Student: The target is an HNH endonuclease: MPLKRCNVPACREYIDWTKRYCMKHQGYADKQYNKDVRYSRENEAHYKYYQSREWKSLREAKKRESHYRCAVCAAEGRVNMSNRLVVHHKYKELREVFHDDIERNDLNNLEVLCQFHHNQITFEKGKR

The starting minibinder is: MEERFYRLLRLAERLMKSPRRFRRLRNQAMMVFMTMMMDMAQAQQREQQQQNQPPPDDPQGESPAEIEAAMLSLFEQIEDLL

Folding the sequences together gives this model.
Amino acid sequence: MPLKRCNVPACREYIDWTKRYCMKHQGYADKQYNKDVRYSRENEAHYKYYQSREWKSLREAKKRESHYRCAVCAAEGRVNMSNRLVVHHKYKELREVFHDDIERNDLNNLEVLCQFHHNQITFEKGKR
Amino acid sequence: MEERFYRLLRLAERLMKSPRRFRRLRNQAMMVFMTMMMDMAQAQQREQQQQNQPPPDDPQGESPAEIEAAMLSLFEQIEDLL
């Protein structure tokens, strides 16, 4: 009977060529499907949240609190370096606070950055 | 309203006449202002490009009102440095 490796990338088990997974990984396909579906639903929910009246009110409130100034530019004593202001979650990401009404609405967890400095922080996080 | 317009004209004049040490400030302010004017013109037309990507922080474009407030803030920041 021809043998093949289990389809799980790190698995070294050899199985009947007609099967996809070894006995240890029989639920792997279902787990991956459920993970992919949950990820897509979570992203959709976050996207809808950013379109919501709640988020738009928070964004506006934080921008007004900051006087429409990029926090990094202000700390360096200069004008905003780019035209677009982004409000981002500073200490806890949206995913961490999404289901907690109090933390989700905490202005202290928000920060205003110009697009230049927001891109810089995003790049630095990806580089780590 | 008309007083705000004249104030902006006077600020622009002060910036253009400012000493060489303010050259970098003049160049930055001009670039940011021109880009903000472009963004205001484009506010309605960005929606198509965002549908196929994971959501970024604050994924929507700024409204015309937000762009205007950012421009007024830029003028105040310039005045504070001059």

Tutor: All structures and effects on binding here are computed predictions, plausible guesses rather than measurements.

Student: Does Glu66Val, in the binder's third helix, compromise recognition of the target?

Tutor: The starting design has no reliable pose, so Glu66 has no assignable contacts. Yes, predicted recognition is compromised. The variant's placement is also uncertain, leaving the cause unclear. The start remains the working design.

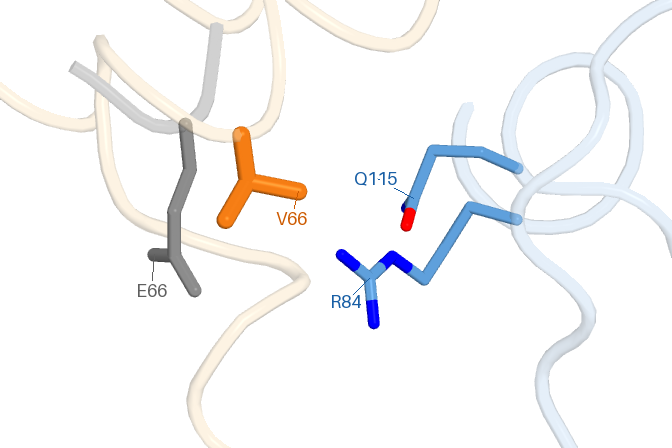
Glu66Val near target Arg84 and Gln115, with the old binder overlaid on the new pose (old side chain gray, new orange, target blue). Throughout, dashed lines are the polar contacts of just the one model drawn; the text follows the consensus of the predictions, so the two can differ.

Student: How would binding shift with Gln28Thr, in the second helix?

Tutor: Gln28 likewise has no dependable partner. Binding would probably strengthen greatly. The binder now settles into place with Thr28 against target Val79, whose nonpolar side chain may suit threonine's methyl group. This becomes the working design.

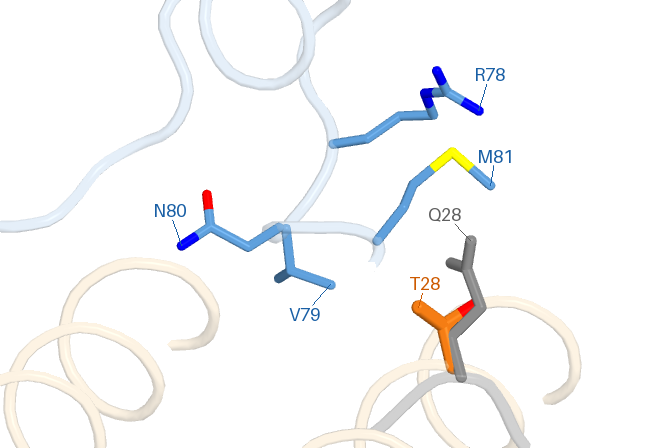
Gln28Thr with target Arg78, Val79, Asn80 and Met81.

Student: Estimate whether Glu76Leu improves, impairs or maintains binding.

Tutor: Glu76, in the third helix, only grazes target Arg69. The substitution likely impairs binding severely, and no reliable pose remains. Even with little contact, the acid may provide useful attraction to that arginine.

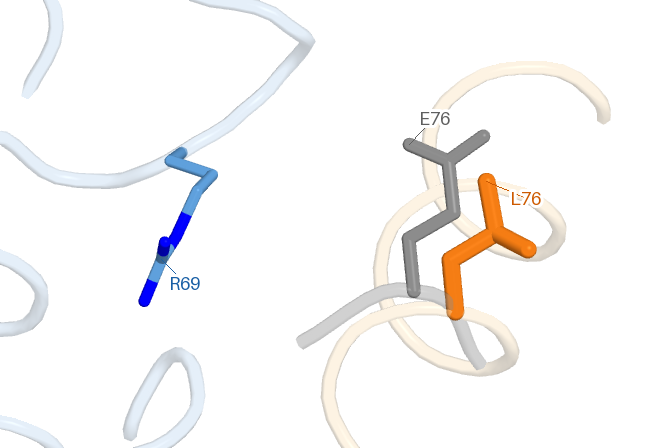
Glu76Leu with target Arg69.

Student: Verdict on Gly61Ala?

Tutor: Gly61 lies in the binder's loop without a steady partner. Beneficial, the predictions say. The Ala61 backbone hydrogen-bonds to target Arg59, perhaps because alanine restricts the loop to a suitable shape. It joins the working design.

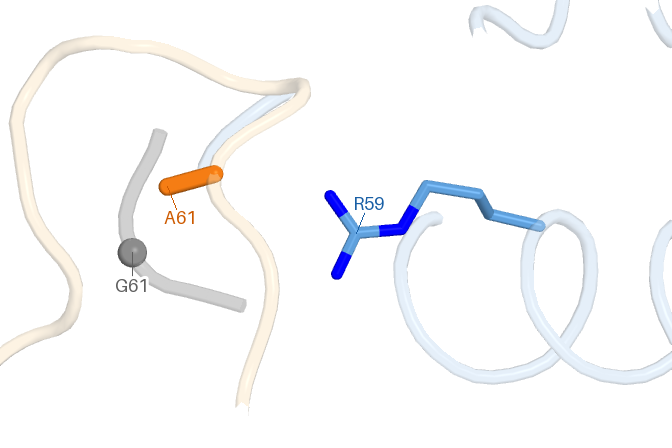
Gly61Ala with target Arg59.

Student: Does Thr35Gln compromise recognition?

Tutor: Thr35, in the second helix, rests against target Asn83. No, predicted recognition is essentially unaffected. Gln35 meets target Ser82 and hydrogen-bonds to the Asn83 backbone. Gains here and elsewhere may be offset by losses, including binder Asp80's salt bridge to target Arg69. Thr35 stays.

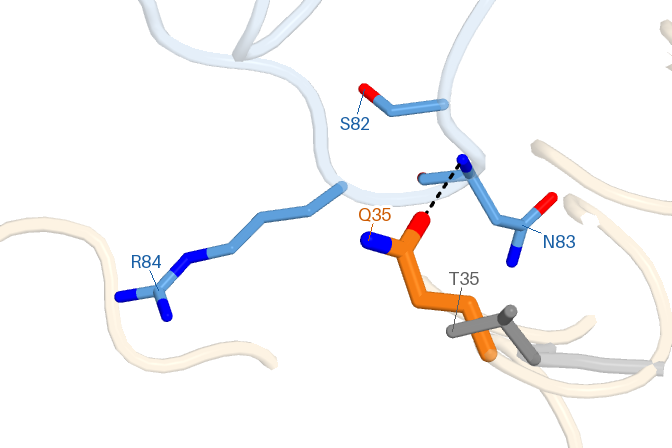
Thr35Gln with target Ser82, Asn83 and Arg84.

Student: How would binding shift if the loop took on Pro59Gln?

Tutor: Pro59 leans on target Tyr50. Binding would probably not shift. Gln59 finds no lasting partner, suggesting that the proline's contact adds little. The working design is unchanged.

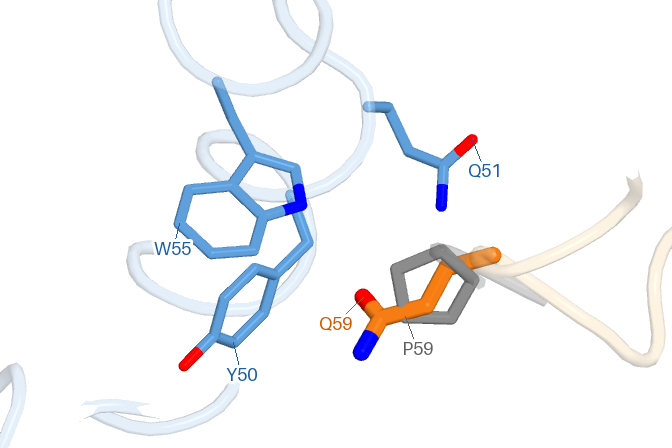
Pro59Gln with target Tyr50, Gln51 and Trp55.

Student: Estimate the effect of Leu25Tyr + Glu76Asp + Ile78Met + Asp80Glu.

Tutor: Second-helix Leu25 packs against target Val79, which third-helix Ile78 brushes. Glu76 grazes target Arg69, and Asp80 forms a salt bridge with it. The set likely impairs binding greatly. Tyr25 and Asp76 disengage, while Met78 and Glu80 preserve the old contacts. Despite gains elsewhere, binder Val32 and Met36 lose their hold on the target's Ser82–Asn83 stretch. Lost second-helix packing may be responsible, but no single substitution can be blamed.

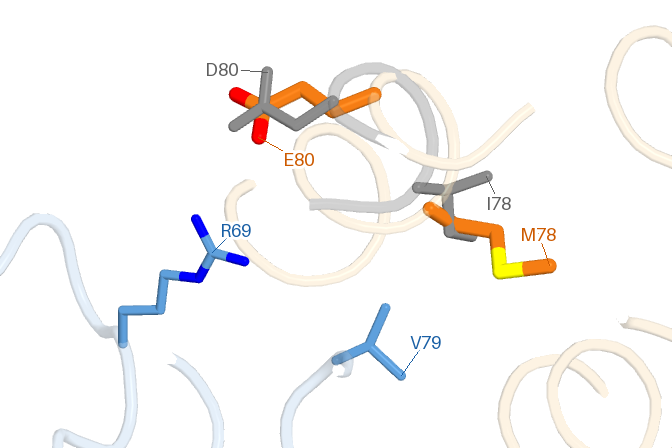
Asp80Glu + Ile78Met with target Arg69 and Val79.

Student: Verdict on Thr35Tyr?

Tutor: Thr35 sits against target Asn83. Strongly detrimental in the prediction, with no trustworthy pose. Since glutamine is tolerated, the rigid aromatic ring may be too bulky for this spot.

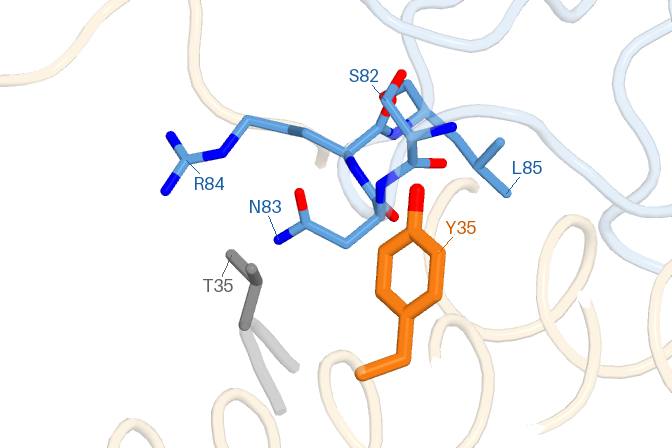
Thr35Tyr overlaid on the earlier pose, with target Ser82, Asn83, Arg84 and Leu85.

Student: Does Asp57Tyr + Glu62Tyr + Ala70Met + Leu81Val compromise recognition?

Tutor: In the loop, Asp57's backbone hydrogen-bonds to target Gln51, and Glu62 pairs with target Lys63. In the third helix, Ala70 brushes target Tyr68, and Leu81 skims target Gly77 and Val79. Yes, predicted recognition suffers badly. Tyr62 bonds to the backbone of target Leu85, and Met70 and Val81 gain packing, but Tyr57 disengages. The Lys63 salt bridge disappears, as does binder Ser73's bond to the backbone of target Tyr68. Those polar losses may outweigh the gains.

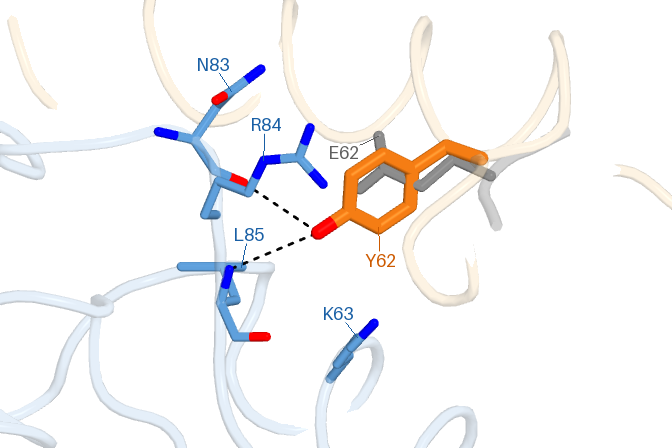
Glu62Tyr with target Lys63, Asn83, Arg84 and Leu85, the old binder overlaid on the new pose.

Student: How would binding shift with Asp39His + Ala70Phe + Gln77Ser + Asp80Trp?

Tutor: Second-helix Asp39 hydrogen-bonds to target Asn83, Ala70 brushes target Tyr68, and Asp80 pairs with target Arg69. Third-helix Gln77 lies against target Arg69 and Val79 and bonds to the Asn80 backbone. Binding would likely weaken sharply. The pose becomes uncertain, plausibly because several polar anchors vanish together.

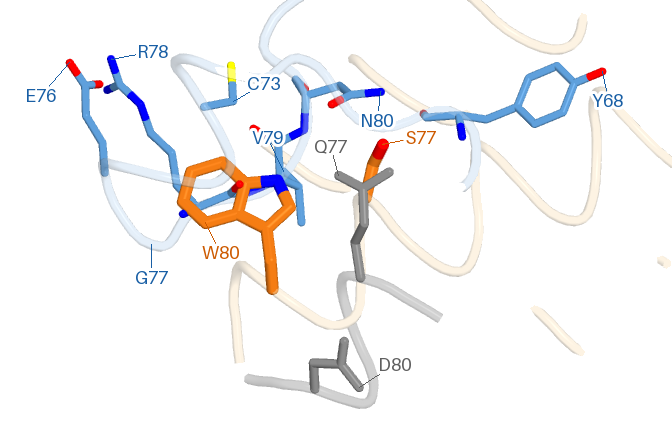
Gln77Ser + Asp80Trp overlaid on the earlier pose, with target residues including Tyr68, Val79 and Asn80.

Student: Estimate what Ala61Asp does to binding.

Tutor: Ala61 bonds through its backbone to target Arg59. Aspartate likely impairs binding severely, leaving no dependable pose. An acid near arginine looks attractive, but loop shape may matter more than charge here.

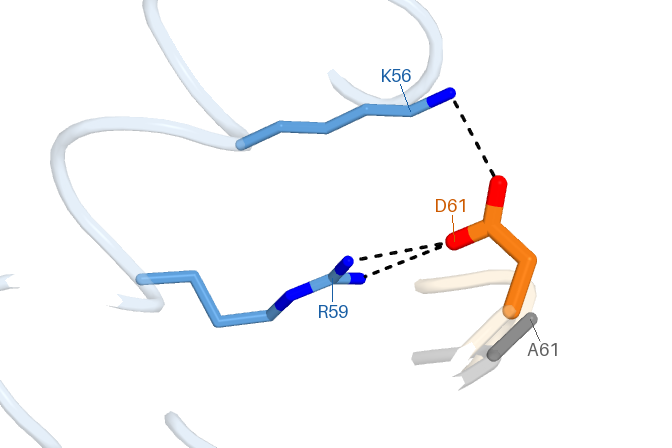
Ala61Asp with target Lys56 and Arg59.

Student: Verdict on Thr35Gly + Pro59Gly + Gln60Asp + Ala70Gln?

Tutor: Thr35, Pro59 and loop residue Gln60 rest on target Asn83, Tyr50 and Val86 respectively, while Ala70 brushes target Tyr68. Beneficial, as modelled. Asp60 forms a salt bridge with target Arg59, Gln70 packs against target Tyr68 and Leu85, and binder Val32 reaches target Met81. Both glycines make only faint contact. Charge pairing and glutamine's longer reach may help, though their contributions cannot be separated. All four enter the working design.

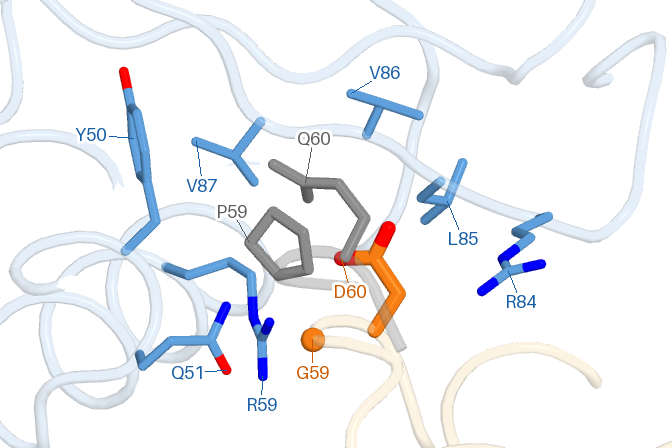
Gln60Asp + Pro59Gly with target residues including Tyr50, Arg59 and Val86.

Student: Does Asp58Gln + Glu66Arg + Ala69Asp + Asp80Tyr compromise recognition?

Tutor: Loop residue Asp58 skims target Arg84. In the third helix, Glu66 lies near the like-charged target Glu60, Ala69 sits against target Tyr68, and Asp80 pairs with target Arg69. Yes, predicted recognition is heavily compromised, and the pose is unreliable. Placing a charge against the aromatic ring and removing the salt bridge are both possible causes.

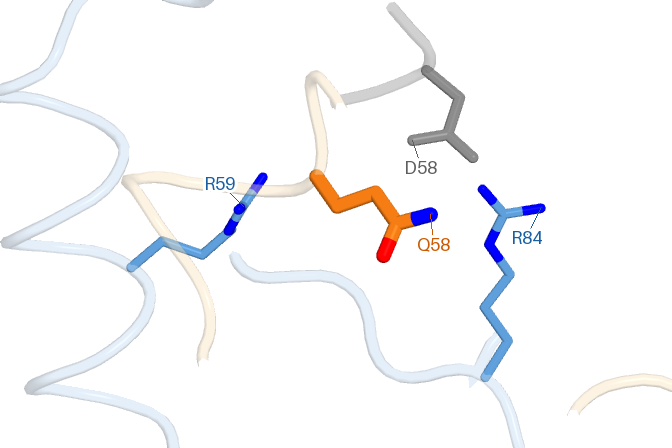
Asp58Gln overlaid on the earlier pose, with target Arg59 and Arg84.

Student: How would binding shift with Glu66Tyr alone?

Tutor: Glu66 sits close to target Glu60, an apparent repulsion. Binding would likely weaken greatly, with no convincing pose. Valine also fares worse here, and the contacts do not explain why glutamate is preferred.

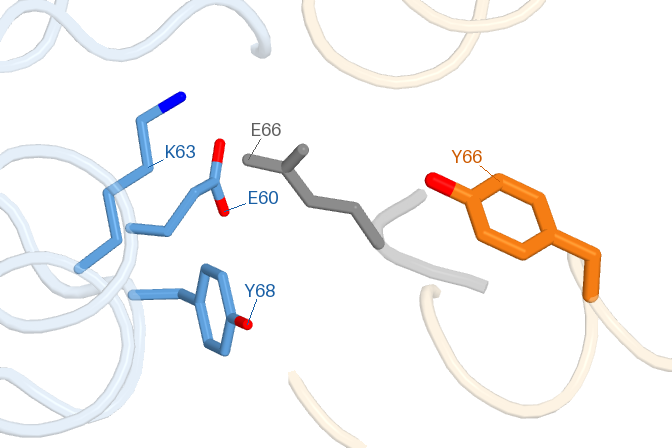
Glu66Tyr overlaid on the earlier pose, with target Glu60, Lys63 and Tyr68.

Student: Estimate the effect of restoring proline with Gly59Pro.

Tutor: Binder Gly59 lightly touches target Arg59. Proline likely impairs binding severely, and the placement becomes uncertain. Earlier designs accommodate proline, so context seems to matter: the loop may now need glycine's flexibility to position Asp60.

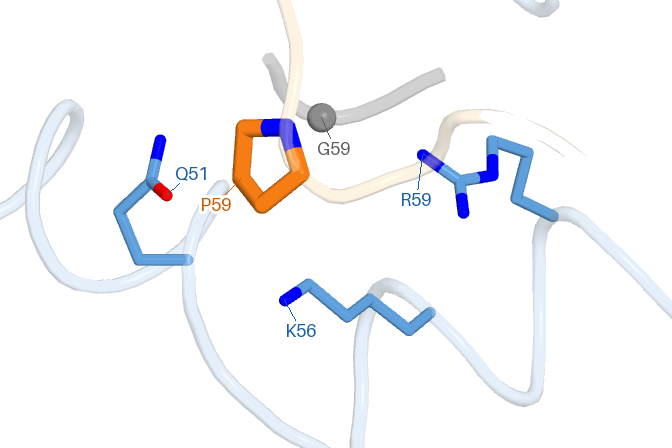
Gly59Pro overlaid on the earlier pose, with target Gln51, Lys56 and Arg59.

Student: Verdict on Ile78Val?

Tutor: Ile78 just reaches target Val79. Neutral, by prediction. Val78 keeps that marginal contact, so one carbon fewer probably costs little. The working design retains isoleucine.

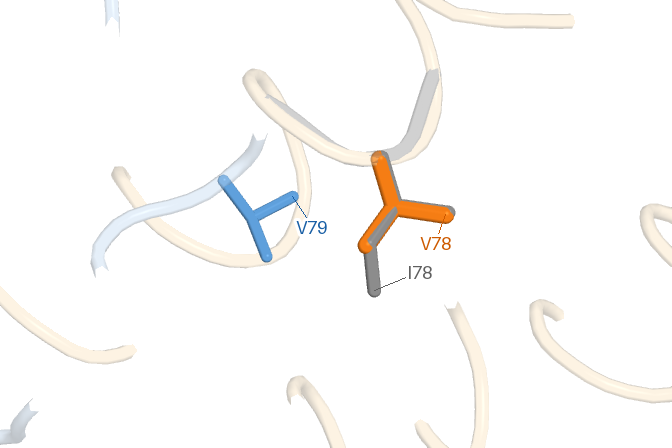
Ile78Val with target Val79.

Student: Which design ranks best overall?

Tutor: The one carrying Gln28Thr + Thr35Gly + Pro59Gly + Gln60Asp + Gly61Ala + Ala70Gln. It ranks far above the start, with a confidently predicted interface: MEERFYRLLRLAERLMKSPRRFRRLRNTAMMVFMGMMMDMAQAQQREQQQQNQPPPDDGDAESPAEIEAQMLSLFEQIEDLL

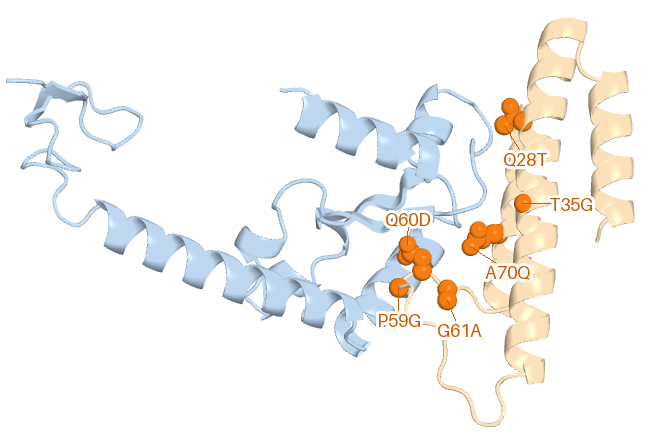
The final complex, with the target pale blue, the binder pale orange and side chains differing from the start as orange spheres.

Student: What does this target want from a binder?

Tutor: The predictions favor nonpolar packing around target Val79 from binder Leu25, Thr28 and Leu74, with Thr28 the clearest single gain. Hydrophobic Val32 and Met36 cover the target's Met81–Asn83 stretch, while small Ala69 and longer Gln70 meet target Tyr68. Binder Asp39, Ser73 and Gln77 supply hydrogen bonds, and acids at binder positions 60, 62 and 80 pair with target Arg59, Lys63 and Arg69 respectively. Several of these roles rest only on modelled contacts or grouped substitutions.

They also favor keeping binder Ala61, Glu66, Glu76 and, in the final loop, Gly59. They argue against tyrosine at 35, aspartate at 61, and trading the binder's interface acids for hydrophobic or aromatic side chains, even where an acid's contact looks slight or unfavorable.